# Reading a nanobody interface, mutation by mutation

The target, an EF-hand domain-containing protein from Gammaproteobacteria (possibly one domain of it): MNTAKKYYKHPAESDLGKGNVLMEARGEKIVRQVEIYGLRVVWADATGQSDDRFALADQPLSFFDFDEDDEISAREFESAWKKARDASGTP

The starting nanobody: ELQLVESGGGLVQAGGSLTVSCAASGFTFSTYILGWSRQAPGKERELVAGISFRGSAEYADTVKGRFTISRDNAKNTLYLQMNSLKPEDTAMYYCARPDHFNIYSLAGVYWGQGTQVTVSG

Backbone model:
């Protein structure tokens, strides 16, 4: 199956303030997620999450009604993902 | 301060209709996924309906076709129109702001105080 990964960004708000959510989708499944609220960054995937309150989306991609204006590049997502993992990964 | 205030509950006969409302404040309403949950006596709380920030809706199988969730972002208000009500729909109904991208998780969910819906007959 040649289903391409797709990446989306949308405004978000949480107890950490106003920011953005970035999502990686494979077909209808959201597989990685980053949320950025100023300097605070949280992440989630199938194996875990950096903060108990910021879980991976549990709805299919189509539920969110993203359009082409919401789509971002893999490069933008991966940069945010790396930053989020680096911020939470102290030895 | 974050507030979710439900209203519109009451006693209704089976087969009847009722609309419950939730007034929201203290957050940017339009950027959140929102939902309605319910809890009947002796049962676990369950998701009834969820709605995305662009209006796409999802429903529990037990209410699909009978209930309609909607939102009015200009009024910061969430609605649940309930038709063809059954005694099994008797529950406290809660407006929910879930963990804003995960409507089935109870972690991080903010709830109102609830509004009682009682279906007789």
């Amino acid at each position: 199956m040649n289903t391409a990964k797709k990446y989306y960004k949308h405004p978000a708000e949480s107890d950490l303030g106003k920011g953005n959510v970035l999502m990686e989708a494979r077909g209808e499944k959201i597989v990685r997620q980053v949320e950025i609220y100023g300097l605070r960054v949280v992440w989630a995937d199938a194996t875990g999450q950096s903060d108990d309150r910021f879980a991976l989306a549990d709805q299919p991609l189509s539920f969110f009604d993203f359009d082409e204006d919401d789509e971002i590049s893999a490069r933008e997502f991966e940069s945010a993902w790396k930053k989020a993992r680096d911020a939470s990964g102290t030895p | 301060e974050l507030q979710l205030v439900e209203s519109g509950g009451g006693l209704v006969q089976a087969g009847g209709s009722l609309t419950v409302s939730c007034a929201a404040s203290g957050f940017t309403f339009s950027t959140y996924i929102l939902g309605w949950s319910r809890q009947a006596p002796g049962k676990e709380r369950e998701l009834v309906a969820g709605i995305s920030f662009r209006g796409s809706a999802e429903y529990a199988d037990t209410v699909k076709g009978r209930f309609t969730i909607s939102r009015d972002n200009a009024k910061n208000t969430l609605y649940l129109q309930m038709n063809s009500l059954k005694p099994e729909d008797t529950a406290m109904y809660y407006c929910a702001r879930p963990d804003h991208f995960n409507i089935y998780s109870l972690a991080g969910v903010y709830w109102g105080q609830g509004t009682q819906v009682t279906v007789s007959g």

The site on the target mixes hydrophobic residues (Val21, Met23, Phe54, Phe63, Phe64) with acidic ones (Glu13, Glu35, Asp58, Asp65, Asp70), and all three of the nanobody's binding loops, or CDRs, reach it. From here on, residues belong to the binder unless marked as the target's. Numbering is sequential along each chain and follows no antibody scheme.

Every structure and outcome here is computed, and none is measured. Each mutant is built from, and compared with, the best design so far, called the reference.

## Y32H+L34M

Problem: What happens when CDR1 takes histidine for Tyr32 and methionine for Leu34?

Solution: The modelled interface improves, and this mutant becomes the reference. His32 keeps tyrosine's hydrogen bond to the backbone of target Glu13 but gives up the packing, while position 34 makes no lasting contact either way. His100 gains a hydrogen bond and Phe101 loses one, so the contacts leave the gain unexplained.

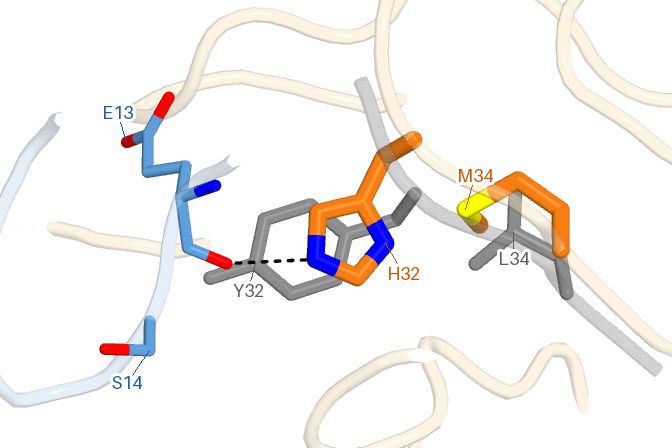
Y32H+L34M near target Glu13 and Ser14, with old side chains gray, new ones orange and target residues blue. These views use one predicted model apiece and draw its polar contacts as dashes; a bond that most other predictions lack is treated as absent in the text.

## T31I+E58Q

Problem: How do isoleucine at 31 in CDR1 and glutamine at 58 in CDR2 fare?

Solution: The pair scores above the reference and is kept. Thr31 touches only target Pro11, whereas the larger, nonpolar Ile31 spans target His10, Pro11 and Ala12. Gln58 stays against target Phe63 and adds a hydrogen bond to target Gln59. Shedding a negative charge near an acidic surface may also help.

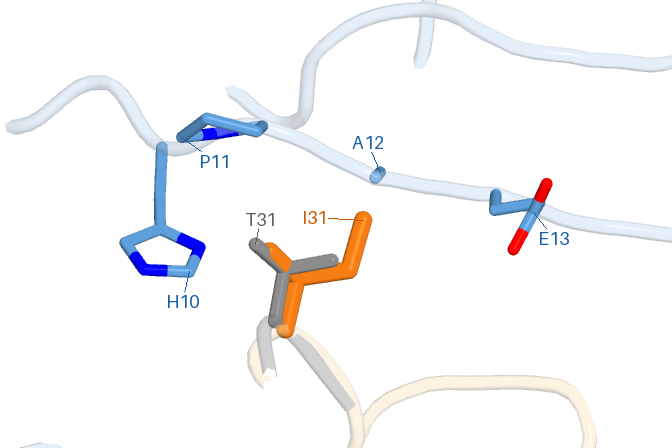
T31I beside target His10, Pro11, Ala12 and Glu13.

## R54D+S56W

Problem: What follows if CDR2 receives aspartate at 54 and tryptophan at 56?

Solution: The mutant scores far below the reference. No reliable pose emerges, so only the old contacts offer clues. Arg54 forms a salt bridge with target Asp70, and Ser56 hydrogen-bonds to target Asp65. Aspartate probably repels these acids, and tryptophan may not fit.

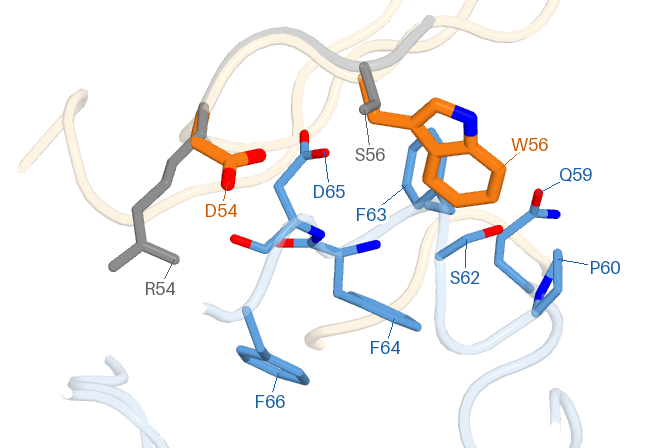
R54D+S56W laid onto the earlier design's pose, near target Phe63 and Asp65.

## P98L+A107W

Problem: In CDR3, Pro98 becomes leucine and Ala107 becomes tryptophan. What is the effect?

Solution: The change is predicted to stabilize the complex, and both mutations carry forward. Neither old residue holds a contact, nor does Leu98, but Trp107 reaches target Arg53. Its broad ring plausibly extends the interface. Elsewhere, Arg54 gains a salt bridge to target Asp67, while Thr28 loses its hydrogen bonds to target Glu13.

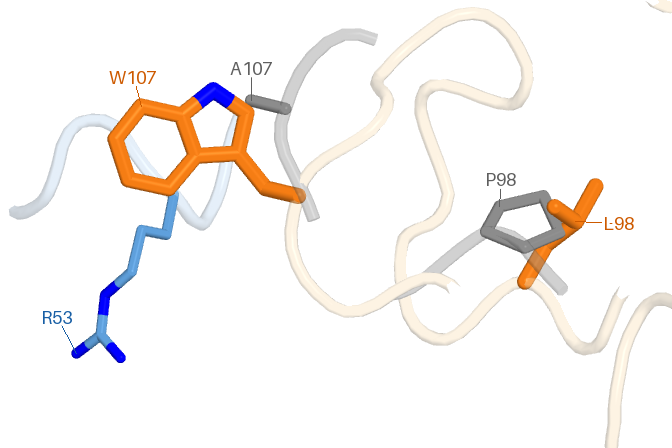
P98L+A107W with target Arg53.

## Q58K+I103N

Problem: What about lysine at 58 in CDR2 with asparagine at 103 in CDR3?

Solution: The modelled interface deteriorates sharply. Lys58 hydrogen-bonds to target Gln59, but Asn103 loses isoleucine's packing there and its backbone hydrogen bond to target Asp58. Ser52 also lets go of target Phe63. Position 103 may need a nonpolar side chain to stay seated.

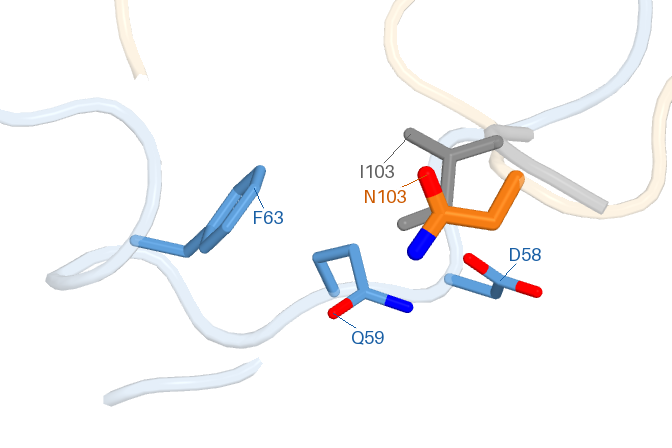
I103N beside target Asp58, Gln59 and Phe63.

## I31L+S52T

Problem: How do two conservative swaps, leucine at 31 in CDR1 and threonine at 52 in CDR2, compare with the reference?

Solution: They underperform heavily in silico. Leu31 trades target Ala12 for target Glu13. Thr52 still touches target Phe63 but lacks serine's hydrogen bonds to that residue's backbone and to target Asp65. The extra methyl may crowd a tight spot.

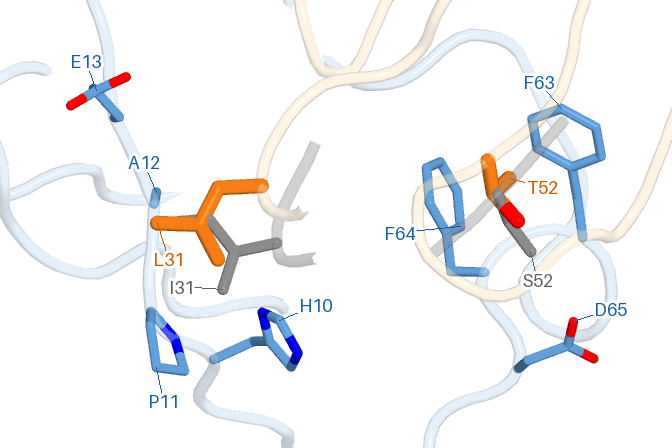
I31L+S52T with target Pro11, Ala12, Glu13, Phe63 and Asp65.

## R54Y+F101H

Problem: Suppose Arg54 in CDR2 becomes tyrosine and Phe101 in CDR3 becomes histidine. What results?

Solution: This is predicted to destabilize the complex greatly. Tyr54 hydrogen-bonds to target Asp70 but cannot form arginine's salt bridges. His101 leaves the patch around target Val21, Met23 and Phe64 for target Phe54 and Ala55, perhaps because it is too polar for phenylalanine's seat.

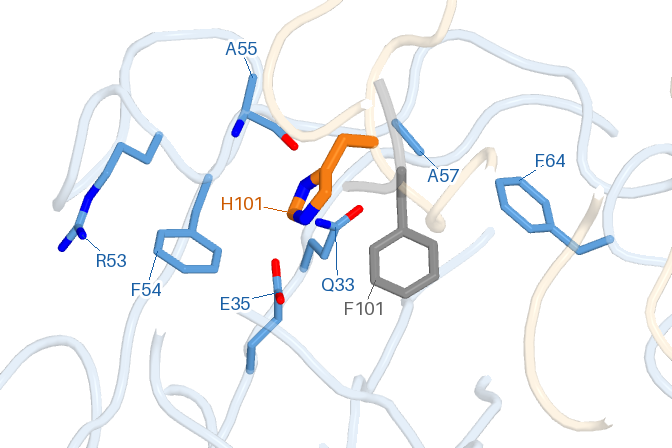
F101H among target Glu35, Phe54, Ala55 and Phe64.

## F101L+N102Y

Problem: Where do leucine at 101 and tyrosine at 102, neighbors in CDR3, leave the design?

Solution: It scores far below the reference. Leu101 retains none of phenylalanine's contacts, and Tyr102 gives up asparagine's packing against target Asp58 to merely graze target Glu35 and Phe54. Hydrophobicity alone may be insufficient at 101, though the tyrosine could equally be displacing the loop.

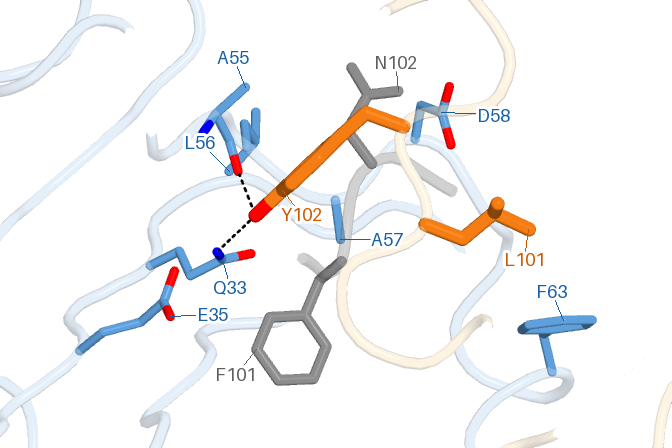
F101L+N102Y near target Glu35, Ala57 and Asp58.

## S52V+D99N

Problem: What comes of valine at 52 in CDR2 and asparagine at 99 in CDR3?

Solution: The modelled interface deteriorates badly. Val52 preserves packing against target Phe63 and Phe64 but, lacking a hydroxyl, loses serine's hydrogen bonds. Asn99 drops aspartate's contact with target Ser14. Like threonine, valine branches close to the backbone, which may not suit position 52.

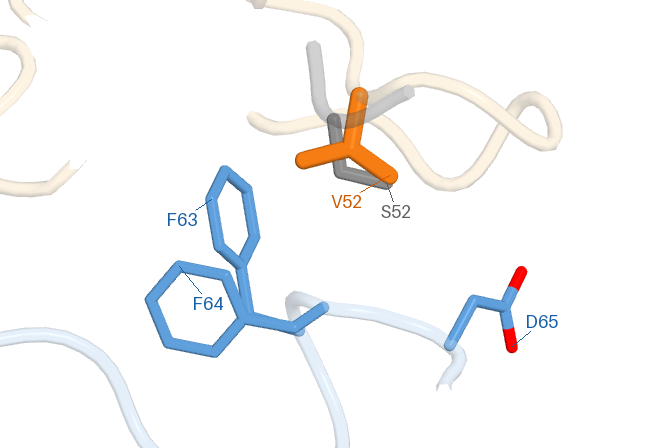
S52V beside target Phe63, Phe64 and Asp65.

## H32Y+F101Y

Problem: What if tyrosine returns to 32 in CDR1 and also replaces Phe101 in CDR3?

Solution: In silico, the mutant underperforms by a wide margin. Tyr32 regains its contacts with target Glu13, and Tyr101 keeps all of phenylalanine's except target Ala12. Such modest changes hardly explain the result, although burying a hydroxyl among nonpolar residues could be costly.

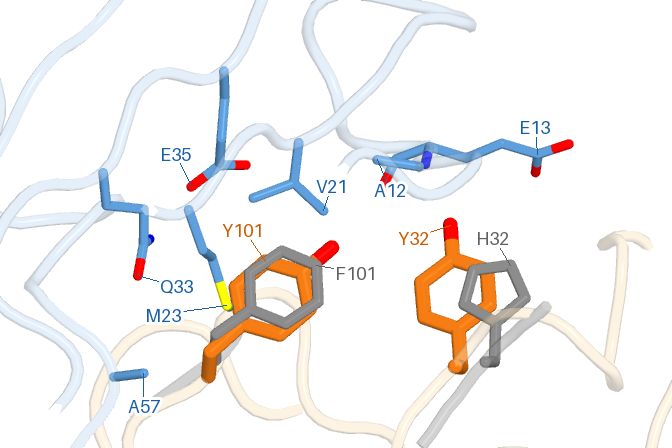
H32Y+F101Y with target Ala12, Glu13, Val21 and Met23.

## I31T+A57T

Problem: How does the design respond to threonine at both 31 in CDR1 and 57 in CDR2?

Solution: It scores far lower than the reference. Thr31 only brushes the surface where isoleucine rests on target Pro11 and Ala12. Position 57 scarcely meets target Phe63 before or after. Lost packing at 31 is a plausible cause, but the pair cannot establish it.

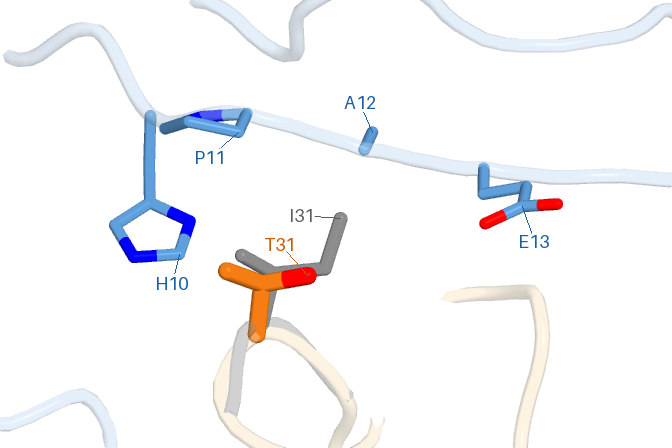
I31T beside target His10, Pro11 and Ala12.

## D99N+I103S

Problem: CDR3 takes asparagine at 99 and serine at 103. Which way does the prediction move?

Solution: The pair is predicted to destabilize the complex strongly. Asn99 again loses target Ser14. Ser103 keeps the backbone hydrogen bond to target Asp58 and adds another, yet no longer lies against target Gln59. An extra hydrogen bond apparently cannot offset these losses.

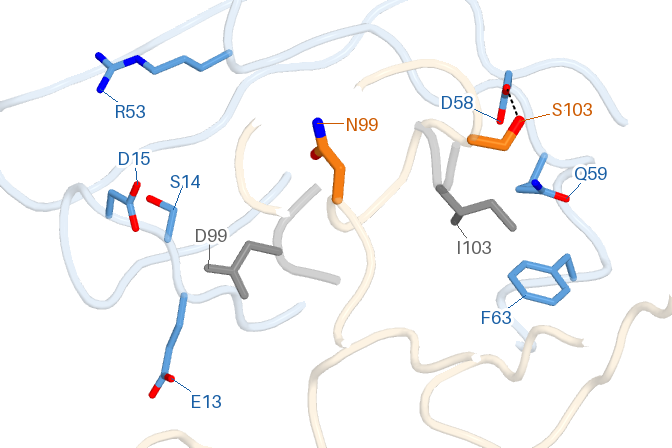
D99N+I103S with target Ser14, Arg53, Asp58 and Gln59.

## G55S+N102D

Problem: What do serine at 55 in CDR2 and aspartate at 102 in CDR3 bring?

Solution: The mutant underperforms severely in silico and cannot be placed on the target with confidence. In the reference, Asn102 rests against target Asp58, so aspartate would likely face repulsion. Gly55 hardly contacts target Asp65, but its flexibility may matter to the loop's shape.

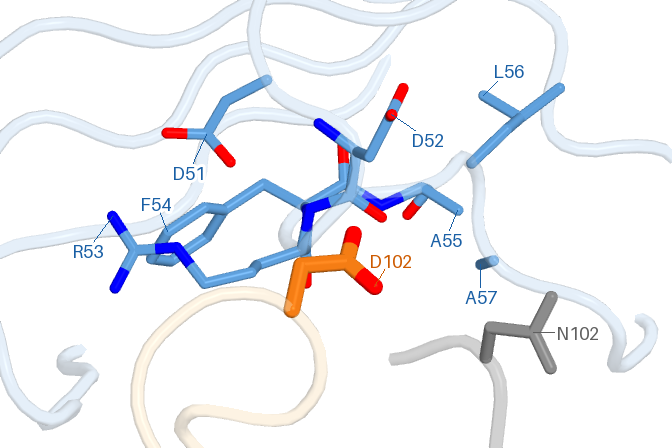
N102D laid onto the earlier design's pose, near target Ala55, Leu56 and Ala57.

## F53Q+S56H

Problem: How does CDR2 do with glutamine at 53 and histidine at 56?

Solution: The modelled interface deteriorates greatly. Gln53 exchanges aromatic packing against target His10 and Phe64 for hydrogen bonds to the target's backbone. His56 still bonds to target Asp65, but both it and Ser52 lose target Phe63. The loop seems to depend on its close fit against these rings.

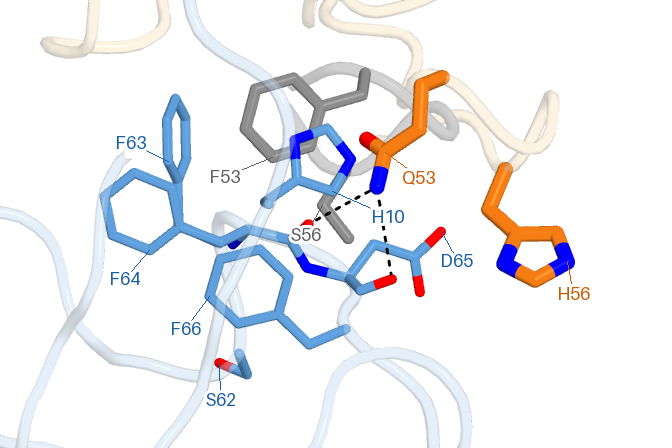
F53Q+S56H with target His10, Phe63, Phe64 and Asp65.

## R54K+F101M

Problem: What is the verdict on lysine at 54 in CDR2 and methionine at 101 in CDR3?

Solution: The mutant scores below the reference. Lys54 keeps the salt bridge to target Asp67 but loses target Asp70. Met101 covers much of the hydrophobic patch, without the backbone hydrogen bond to target Asp58. Preserving charge and nonpolar character may be why the drop is milder than with R54Y+F101H.

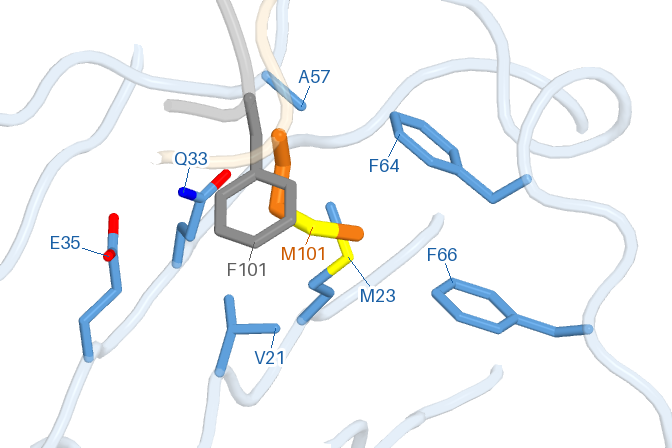
F101M among target Val21, Met23, Ala57 and Phe64.

## D99Y

Problem: What does a single mutation, Asp99 to tyrosine in CDR3, do?

Solution: It underperforms in silico. Tyr99 leaves target Ser14, hydrogen-bonds to target Glu35 and leans on target Phe54, while Ser52 loses target Phe64. The decline belongs to this mutation, though the contacts do not clearly explain it.

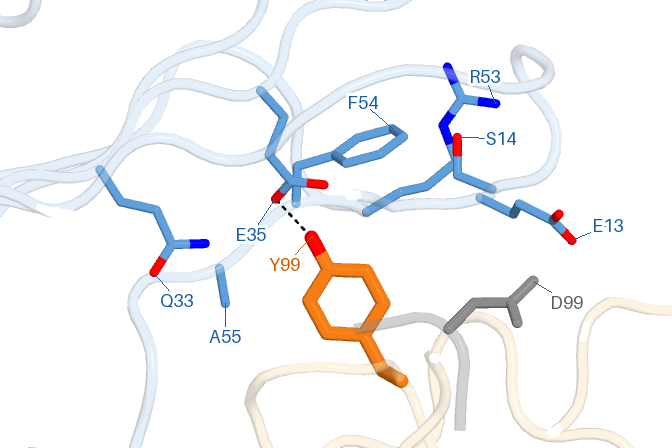
D99Y near target Ser14, Glu35 and Phe54.

## I103L

Problem: What happens when Ile103 in CDR3 becomes its isomer, leucine?

Solution: The mutant outperforms the reference in silico and replaces it. Leu103 keeps the backbone hydrogen bond to target Asp58 and the packing against target Gln59, and also reaches target Phe63. Asn102 regains a hydrogen bond to the backbone of target Leu56. Branching one carbon farther out seems to fit better.

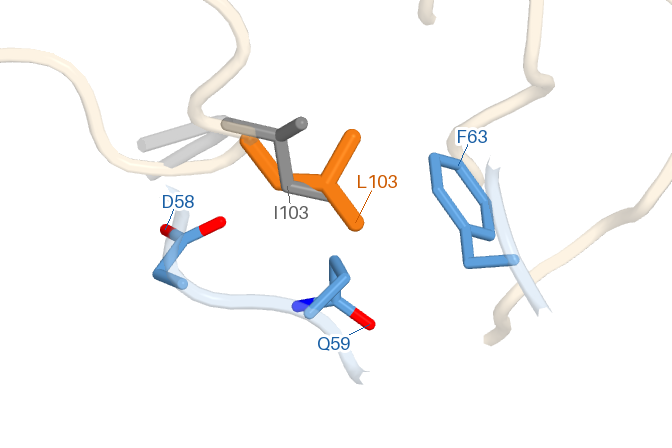
I103L beside target Asp58, Gln59 and Phe63.

## Y32H+L34M+T31I+E58Q+P98L+A107W+I103L

The best design overall scores far above the start, with a confidently predicted interface: ELQLVESGGGLVQAGGSLTVSCAASGFTFSIHIMGWSRQAPGKERELVAGISFRGSAQYADTVKGRFTISRDNAKNTLYLQMNSLKPEDTAMYYCARLDHFNLYSLWGVYWGQGTQVTVSG

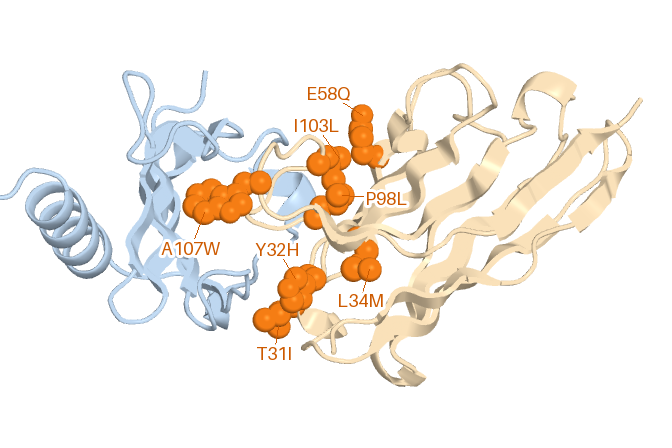
The final complex, target pale blue and binder pale orange, with side chains that differ from the start as orange spheres.

What does this target want? In CDR3, the predictions favor Phe101 on the patch formed by target Val21, Met23 and Phe64, neutral Asn102 beside target Asp58, and nonpolar Leu103 against target Gln59 and Phe63. They also favor keeping Asp99, with a large aromatic at 107, where tryptophan finally spans target Leu16, Val42, Arg53 and Phe54.

In CDR2, they favor small serines at 52 and 56 for hydrogen bonds to target Asp65, aromatic Phe53, and positive Arg54 facing target Asp67 and Asp70. In CDR1, they favor isoleucine at 31 over target Pro11 and Ala12.

The predictions argue against acids at 54 or 102, added bulk at 52 or 56, and polar replacements at 31, 53, 101 or 103. Only D99Y and I103L are tested alone, so the other preferences are inferred from pairs.